Fitting an antibody to a glycine-rich turn

Glycine, alanine and proline give an antibody little to hold. They carry no charge and have no side chains that can hydrogen bond, so a binder must rely on close fit and exposed backbone. That is the problem posed by this site on a DUF732 domain-containing protein from Mycobacterium simiae, where a short turn joins two helices.

The target sequence is: MRTLALLGIAALTTISGPLAHADPDGTGDSAFLATVRGAGIAFTDPDQAIASAKTVCELIGAGKPGPELVGDLIRNNPRLTTDQATRFVGISAKYYCPQQLTDTQASAR

The starting antibody Fv is: VH: EVKLVESGGGLVQPGGSRKLSCAASGFTFSNRGMAWVRQAPGKGPEWVAFIGVDGSKTYYADTVTGRFTISRENAKNTLYLEMSSLRSEDTAMYYCARYNFDDDGFFGIDYWGQGTSVTVSS VL: DVVMTQTPLSLPVSLGDQASISCRSSQSLLELTGLIDLHWYLQKPGQSPKLLIYKVSNRFSGVPDRFSGSGSGTDFTLKISRVEAEDLGVYFCSQYNYLPETFGGGTKLEIK

Co-folded model of the target and the binder:
Amino acid sequence: MRTLALLGIAALTTISGPLAHADPDGTGDSAFLATVRGAGIAFTDPDQAIASAKTVCELIGAGKPGPELVGDLIRNNPRLTTDQATRFVGISAKYYCPQQLTDTQASAR
Amino acid sequence: EVKLVESGGGLVQPGGSRKLSCAASGFTFSNRGMAWVRQAPGKGPEWVAFIGVDGSKTYYADTVTGRFTISRENAKNTLYLEMSSLRSEDTAMYYCARYNFDDDGFFGIDYWGQGTSVTVSS
Amino acid sequence: DVVMTQTPLSLPVSLGDQASISCRSSQSLLELTGLIDLHWYLQKPGQSPKLLIYKVSNRFSGVPDRFSGSGSGTDFTLKISRVEAEDLGVYFCSQYNYLPETFGGGTKLEIK
């Protein structure tokens, strides 16, 4: 019933409120977010970007076709291009389900 | 070396039951979605059922829904297909299949097992 | 379901010939995303299918460069530049753009 929900992406802004302790970076969460930003994918809510990446991994593990997964990302985030959505899927898998990735050329051995 | 070895096929009467097994080796079984795909003589393959990495997500072809159950034991690297209420149209070679996802974005079956034959005949 | 239609059903050839096998999908595999999980498998006599070409045009590891794939939208082609005896068998296309995964009925490559 539920589709992949990639919530709100907006222009990056500087933090303007009282300085608060940032949650300690998980080993891969900060690297994931930096990589997503480096791919030209903007987001306003880091926790939602991480949650979306984990949902991507659940859907890969459930056998959702790659093109449908990318299509759902675009429908829920119309500012994403196909290239950006595809990169988000790959980055998400690299950081949150790298075990599901394989090198297709090496896997034939 | 990726290996998928099916067993449990054979001759069965209509209305009968069978349980197929697929022993997996050469990869981390718990990291891959798995499927059963069947091929009737002289026909193209037909996807039968899929199971996700942790066993919690299963999907079935309409032709087998309610009669077949896919399951997995990740600790034993084994995939199963329980078949009941078998019909003559279920006669086929049954293949265990591994789904792939890689950094090229390839999503699909990359390895098929050797197959086990199920013949439903009176 | 997406129906995959292959032509011809049988393709008799002489060794050294070029061969061309067609696969057509009942709906475009290119629509929203431009991504195409269209794959080709070879099933040699008495064997299970083996992956040959993935994502339209990429050769799987160990597949000779005489095999090539092309196409987009609804029309896809597998070509063999010089048929060898080891290439004989039945070729299947498949799509995984949409659930469920579906396969063509096959094209038998055989000696005339």
């Amino acid at each position: 019933m539920r589709t992949l929900a990639l919530l709100g992406i907006a222009a990056l802004t500087t933090i303007s409120g009282p300085l608060a302790h940032a949650d300690p970076d998980g080993t891969g969460d900060s690297a994931f977010l930096a990589t997503v930003r480096g791919a030209g994918i903007a987001f306003t809510d880091p926790d939602q970007a991480i949650a979306s990446a984990k949902t991507v991994c659940e859907l890969i593990g459930a056998g959702k076709p790659g093109p449908e997964l990318v299509g759902d990302l675009i429908r829920n985030n119309p500012r994403l291009t196909t290239d950006q959505a595809t990169r988000f899927v790959g980055i998400s898998a690299k950081y949150y389900c790298p075990q599901q990735l394989t090198d297709t050329q090496a896997s034939a051995r | 070396e990726v290996k998928l070895v099916e067993s449990g096929g054979g001759l069965v009467q209509p209305g009968g039951s069978r349980k197929l097994s697929c022993a997996a080796s050469g990869f981390t079984f718990s990291n891959r979605g798995m499927a059963w795909v069947r091929q009737a003589p002289g026909k193209g393959p037909e996807w039968v059922a899929f199971i996700g990495v942790d066993g919690s997500k299963t999907y079935y072809a309409d032709t087998v829904t309610g009669r077949f159950t896919i399951s997995r034991e990740n600790a034993k690297n084994t995939l199963y297909l329980e078949m009941s209420s078998l019909r003559s149209e279920d006669t086929a070679m049954y293949y265990c299949a591994r789904y792939n996802f890689d950094d090229d974005g390839f999503f699909g079956i990359d390895y098929w097992g050797q197959g086990t034959s199920v013949t439903v005949s009176s | 379901d997406v129906v995959m239609t292959q032509t011809p059903l049988s393709l008799p050839v002489s060794l050294g010939d070029q061969a061309s096998i067609s696969c057509r999908s009942s709906q475009s595999l290119l629509e929203l995303t431009g991504l195409i999980d269209l794959h080709w498998y070879l099933q040699k006599p008495g064997q299970s299918p083996k992956l040959l070409i993935y994502k339209v045009s990429n050769r799987f590891s160990g597949v000779p460069d005489r095999f090539s794939g092309s196409g987009s939208g609804t029309d896809f082609t597998l070509k063999i530049s010089r048929v060898e005896a080891e290439d004989l068998g039945v070729y299947f296309c498949s799509q995984y753009n949409y659930l469920p995964e579906t396969f063509g009925g096959g094209t038998k490559l055989e000696i005339k």

All structures and binding outcomes here are model predictions, and experiments might tell a different story. Numbering runs sequentially along each chain, without an antibody scheme. Antibody residues are marked heavy or light, and unmarked ones belong to the target. Each candidate is built on and compared with the baseline, the best design so far.

Is heavy p.Asp103Glu + heavy p.Phe106Pro + light p.Tyr98His worth pursuing? No, it is predicted to bind worse, and the baseline stays. In CDR-H3, heavy Asp103 grazes Leu101 and Thr102, while heavy Phe106 rests on Thr104. Light Tyr98 in CDR-L3 just reaches Pro65 and Glu68. The candidate cannot be placed reliably, so there are no new contacts to show which swap is responsible.

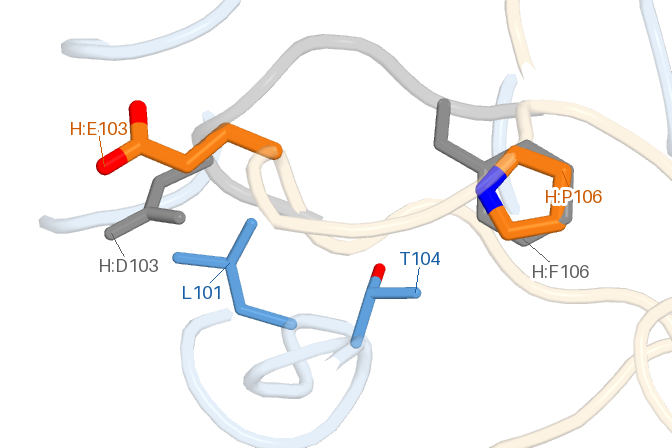
Heavy p.Asp103Glu + heavy p.Phe106Pro near target Leu101 and Thr104, overlaid on the earlier pose, with old side chains gray, new ones orange and target residues blue. In every panel, a dashed line is a polar contact in that particular model; a bond that most other predictions lack is treated as absent in the text.

What affinity change is expected for heavy p.Asp103Glu + heavy p.Phe107Tyr + light p.Tyr98His? An increase, and this becomes the baseline. Heavy Glu103, one methylene longer than aspartate, now packs against Leu101. Heavy Tyr107 in CDR-H3 keeps Pro65, though the phenylalanine also touched Ile60 and Gly66. Light His98 remains peripheral. The glutamate's reach may help, but the gain belongs to the three swaps together.

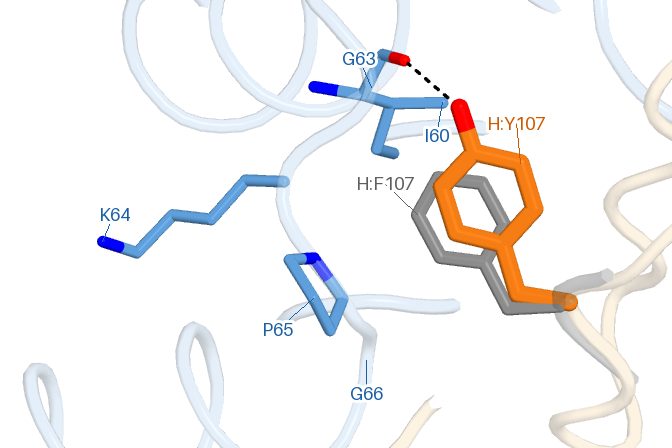
Heavy p.Phe107Tyr with target Ile60, Pro65 and Gly66.

Does heavy p.Tyr59Phe + heavy p.Phe101Leu + light p.Asn97Leu weaken or strengthen the association? It weakens it sharply in the model, and is dropped. Heavy Phe101 in CDR-H3 lies against Ile60, Val89, Ala93 and Leu101, and shares a backbone hydrogen bond with Thr102. Light Asn97 in CDR-L3 meets Pro67, and heavy Tyr59 in CDR-H2 brushes Ala62. No dependable pose emerges afterwards. Leucine may fill the hydrophobic patch less well than a broad ring, but the other swaps could also be responsible.

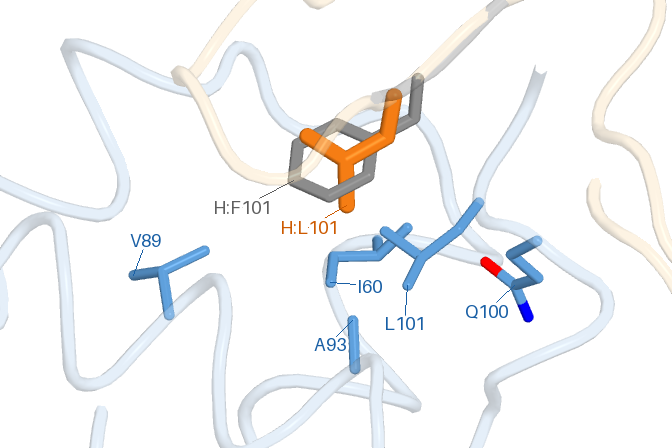
Heavy p.Phe101Leu among target Ile60, Val89, Ala93 and Leu101.

What does light p.Leu35Phe mean for binding? Greatly reduced binding is predicted, so the leucine stays. It sits in CDR-L1 against Pro67, Val70 and Thr82, and the candidate has no convincing pose. Both side chains are hydrophobic, which suggests a problem of shape: a rigid ring may not fit where a branched chain does.

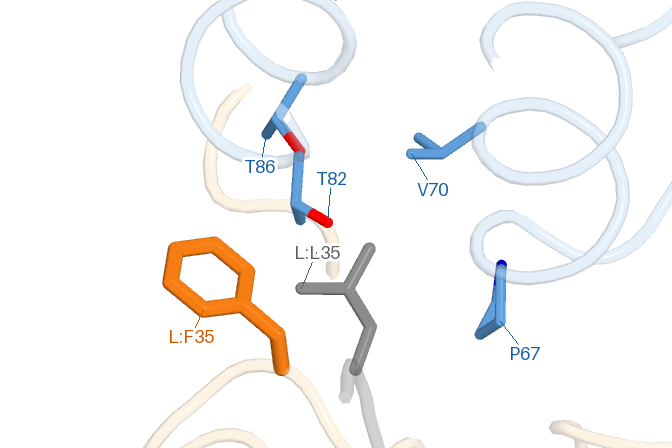
Light p.Leu35Phe overlaid on the earlier pose, beside target Pro67, Val70 and Thr82.

Is heavy p.Gly33Val worth pursuing? Yes, it is predicted to bind better and becomes the baseline. The CDR-H1 glycine has no lasting target contact, whereas valine packs against Gly61 and Gly63. Target glycines leave their backbone open to approach, and a compact nonpolar group probably fills the space above them. The gain comes even though heavy Phe50 loses touch with Ala62.

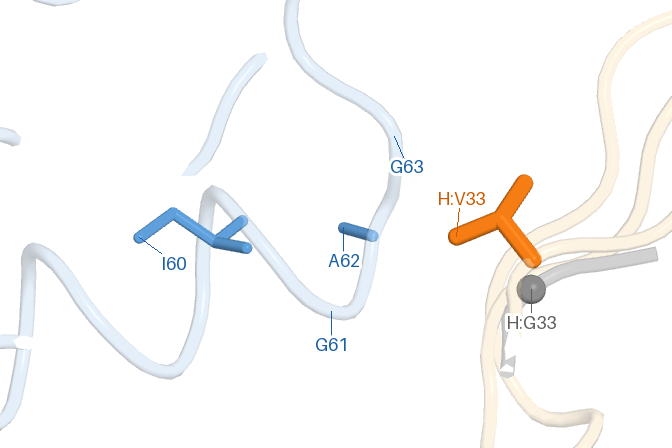
Heavy p.Gly33Val beside target Gly61, Ala62 and Gly63.

What affinity change is expected for heavy p.Val33His? A large decrease, so valine is kept. Its fit against Gly61 and Gly63 gives way to a complex the model cannot settle. Histidine is larger and more polar, and the space that accepts valine may be too tight for a ring that also needs hydrogen-bond partners.

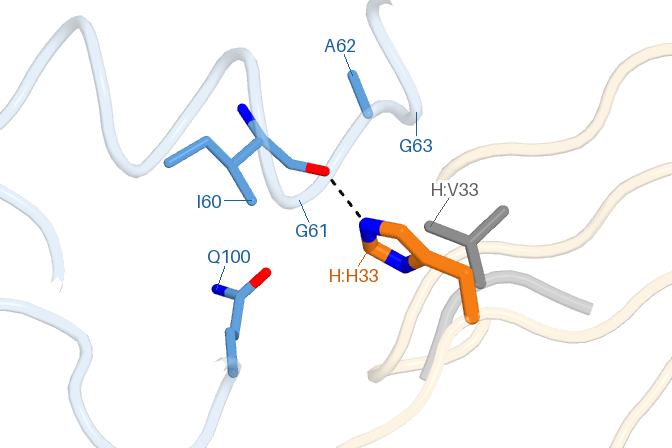
Heavy p.Val33His with target Gly61, Gly63 and Gln100.

Does light p.Tyr54Leu weaken or strengthen the association? Neither, by prediction, and the baseline holds. This framework tyrosine touches Thr104. Leucine keeps that contact and adds Gln105, while light Arg59 gains a backbone hydrogen bond to Ser107. Extra contacts along the target's tail seem to count for little here.

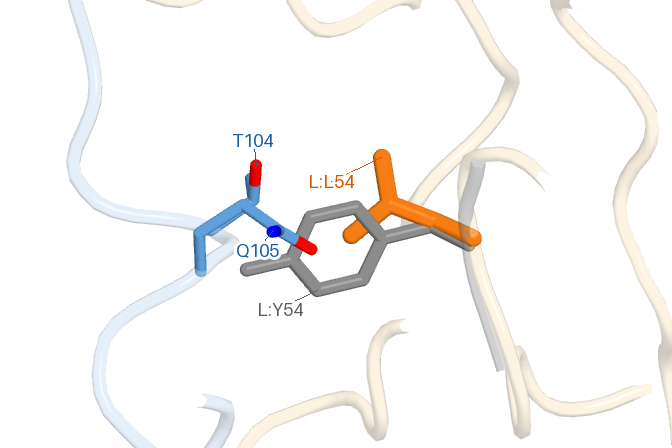
Light p.Tyr54Leu beside target Thr104 and Gln105.

What does heavy p.Val33Thr + light p.Asp37Ala + light p.Tyr96Met mean for binding? Much poorer computed binding, so none is kept. All three positions face the turn or its flanks: heavy Val33 meets Gly61 and Gly63, light Asp37 in CDR-L1 meets Pro67, and light Tyr96 in CDR-L3 covers Pro65 and hydrogen bonds to the Gly63 backbone. The swaps add polarity, shorten a side chain and remove a hydroxyl, respectively. With no trustworthy pose, their effects cannot be separated.

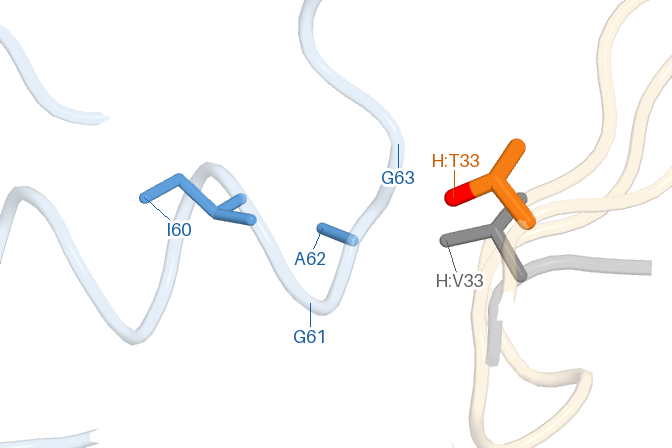
Heavy p.Val33Thr beside target Ile60, Gly61, Ala62 and Gly63.

Is heavy p.Lys57Tyr + heavy p.Asn100Ser + heavy p.Tyr107Phe worth pursuing? No, it is predicted to bind worse and is set aside. Heavy Tyr57 in CDR-H2 keeps the lysine's contact with Ala62 and adds Leu7. Heavy Ser100 in CDR-H3 skims only Thr102, where asparagine also skimmed Thr104. Heavy Tyr107, which in this baseline touches Ile60 and Pro65, becomes a phenylalanine with no stable contact. That loss may outweigh the additions, including a backbone hydrogen bond from heavy Phe101 to Thr102, but no swap is tested alone.

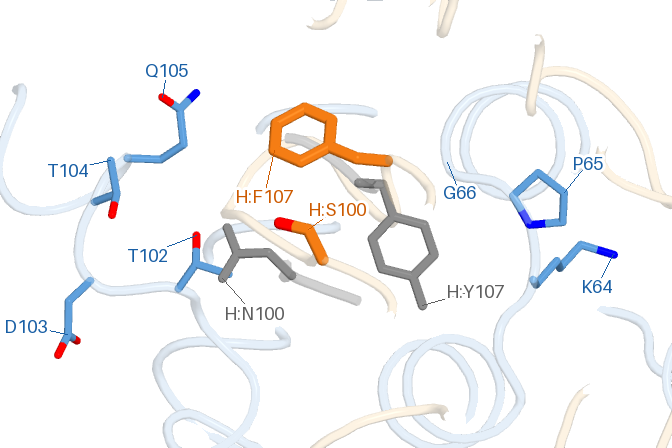
Heavy p.Tyr107Phe + heavy p.Asn100Ser with target Pro65, Thr102 and Thr104.

What affinity change is expected for light p.Tyr96Trp? A steep decrease, and tyrosine stays. Tryptophan still lies against Pro65, but the hydrogen bond to the Gly63 backbone disappears. The methionine tried earlier also lacks the hydroxyl. That bond therefore looks important, although tryptophan's bulk may add to the cost.

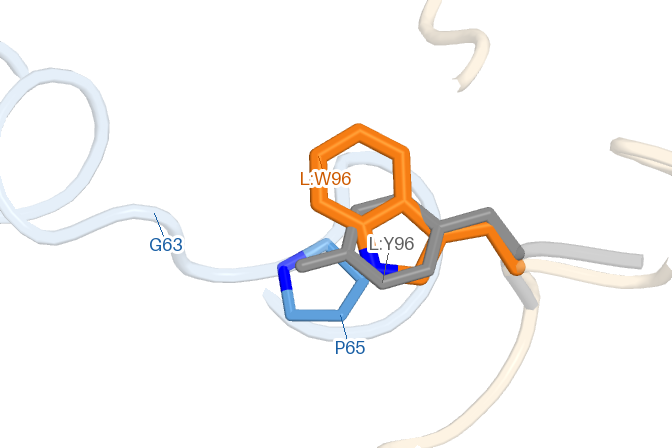
Light p.Tyr96Trp with target Gly63 and Pro65.

Does heavy p.Gly26Ser weaken or strengthen the association? The model says it does neither, so the baseline is unchanged. Neither residue at this CDR-H1 position keeps contact with the target, so the new hydroxyl apparently has nothing there to work with.

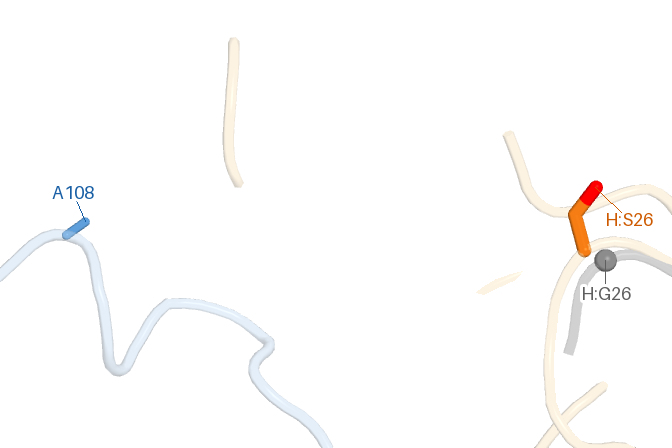
Heavy p.Gly26Ser with target Ala108.

What does heavy p.Phe106Pro mean for binding? Enhanced binding is predicted, making this the new baseline. The phenylalanine by now only grazes Thr104. With proline the pose shifts, and this position nestles against Ile60, Gly63 and Lys64 and forms a backbone-to-backbone hydrogen bond with Gly66. Its small ring and restricted backbone may shape CDR-H3 to match the turn. Heavy Phe101 gains Gln100 but loses its bond to Thr102, and heavy Val33 lets go of Gly61.

The same proline was part of the first candidate, which fared worse. That one lacked heavy Val33 and heavy Tyr107, so the proline's value probably depends on its surroundings.

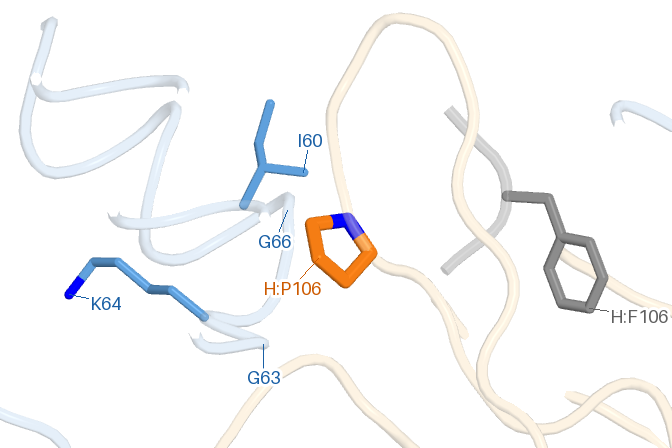
Heavy p.Phe106Pro with target Ile60, Gly63, Lys64 and Gly66, the old binder overlaid on the new pose.

Is light p.Ser61Thr worth pursuing? Not for binding, which is predicted to stay about level, so it is left out. This CDR-L2 serine touched the target's tail in the starting design, but now neither it nor threonine holds a contact. Elsewhere, light Leu99 picks up Met1 without evident benefit.

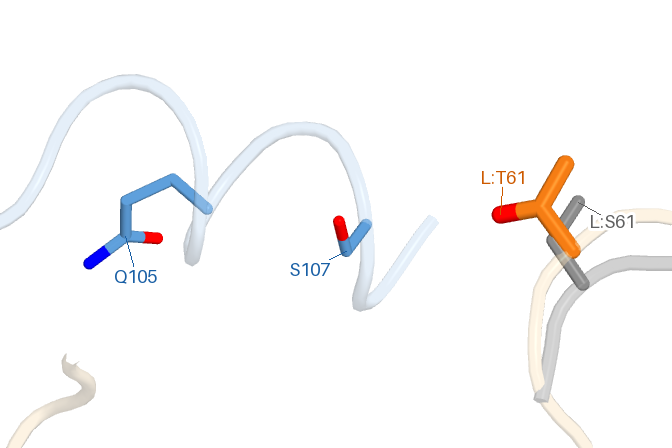
Light p.Ser61Thr with target Gln105 and Ser107.

What affinity change is expected for heavy p.Tyr59Asp? None to speak of, and the baseline stands. The tyrosine now lies against Thr3 and Leu4, and the short, charged aspartate gives up both. This suggests that its packing on the target's N-terminal end contributes little.

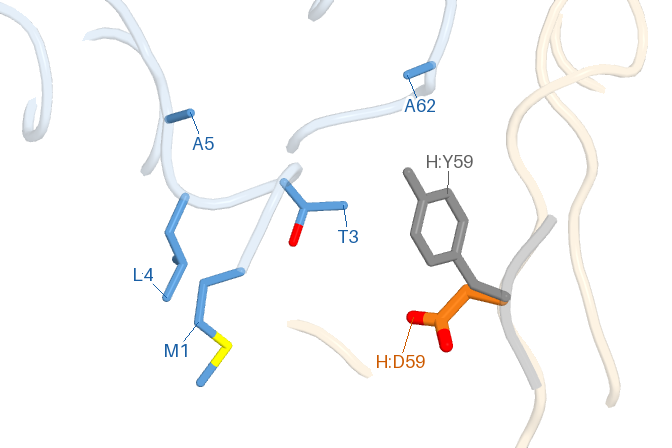
Heavy p.Tyr59Asp near target Thr3, Leu4 and Ala62.

Does light p.Leu32Gln weaken or strengthen the association? Neither, as modelled, so leucine remains. It touches Ile74 from CDR-L1. The glutamine candidate trades that for a backbone hydrogen bond to Thr82, while light Thr33 loses its own bond to the same residue. The changes appear to cancel.

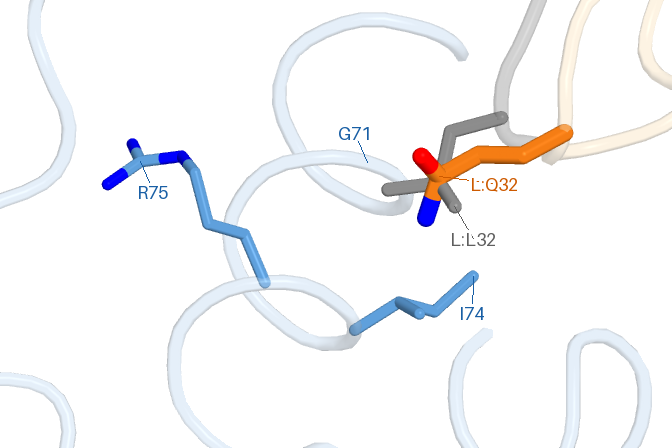
Light p.Leu32Gln beside target Gly71, Ile74 and Arg75.

The best design overall carries heavy p.Gly33Val + heavy p.Asp103Glu + heavy p.Phe106Pro + heavy p.Phe107Tyr + light p.Tyr98His. It is predicted to bind far better than the start, with a confidently modelled interface.

Its sequence is: VH: EVKLVESGGGLVQPGGSRKLSCAASGFTFSNRVMAWVRQAPGKGPEWVAFIGVDGSKTYYADTVTGRFTISRENAKNTLYLEMSSLRSEDTAMYYCARYNFDEDGPYGIDYWGQGTSVTVSS VL: DVVMTQTPLSLPVSLGDQASISCRSSQSLLELTGLIDLHWYLQKPGQSPKLLIYKVSNRFSGVPDRFSGSGSGTDFTLKISRVEAEDLGVYFCSQYNHLPETFGGGTKLEIK

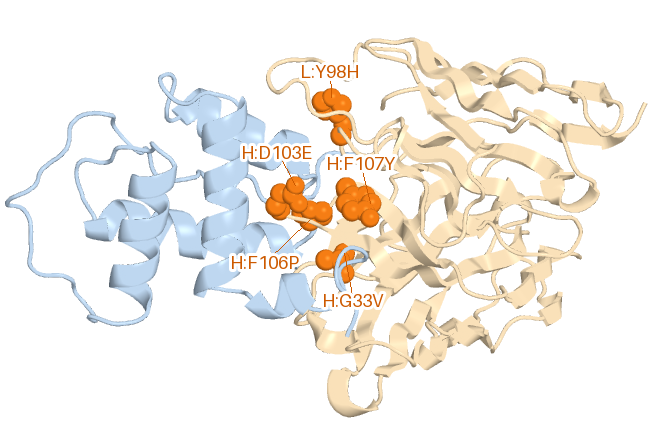
The whole final complex, with the target pale blue, the binder pale orange and side chains that differ from the start as orange spheres.

For this target, the predictions favor a close fit around Ile60 to Glu68, with compact nonpolar side chains on the turn: valine at heavy 33 and, in this background, proline at heavy 106. They favor tyrosine at light 96, with its ring on Pro65 and its hydrogen bond to the Gly63 backbone, and leucine at light 35 against Pro67 and Val70. Backbone hydrogen bonds from heavy Val53 to Gly61, heavy Pro106 to Gly66 and light Leu99 to Glu68 complete the modelled hold on this stretch.

Heavy Phe101, finally resting on Gln100 and Leu101, and heavy Glu103, whose backbone bonds to Gly90, seem worth keeping, as does heavy Tyr107, though the evidence for each comes only from combined swaps. Changes facing the target's two ends bring little predicted gain on their own. What the predictions most clearly discourage is extra bulk at the snug positions: histidine at heavy 33, phenylalanine at light 35 and tryptophan at light 96.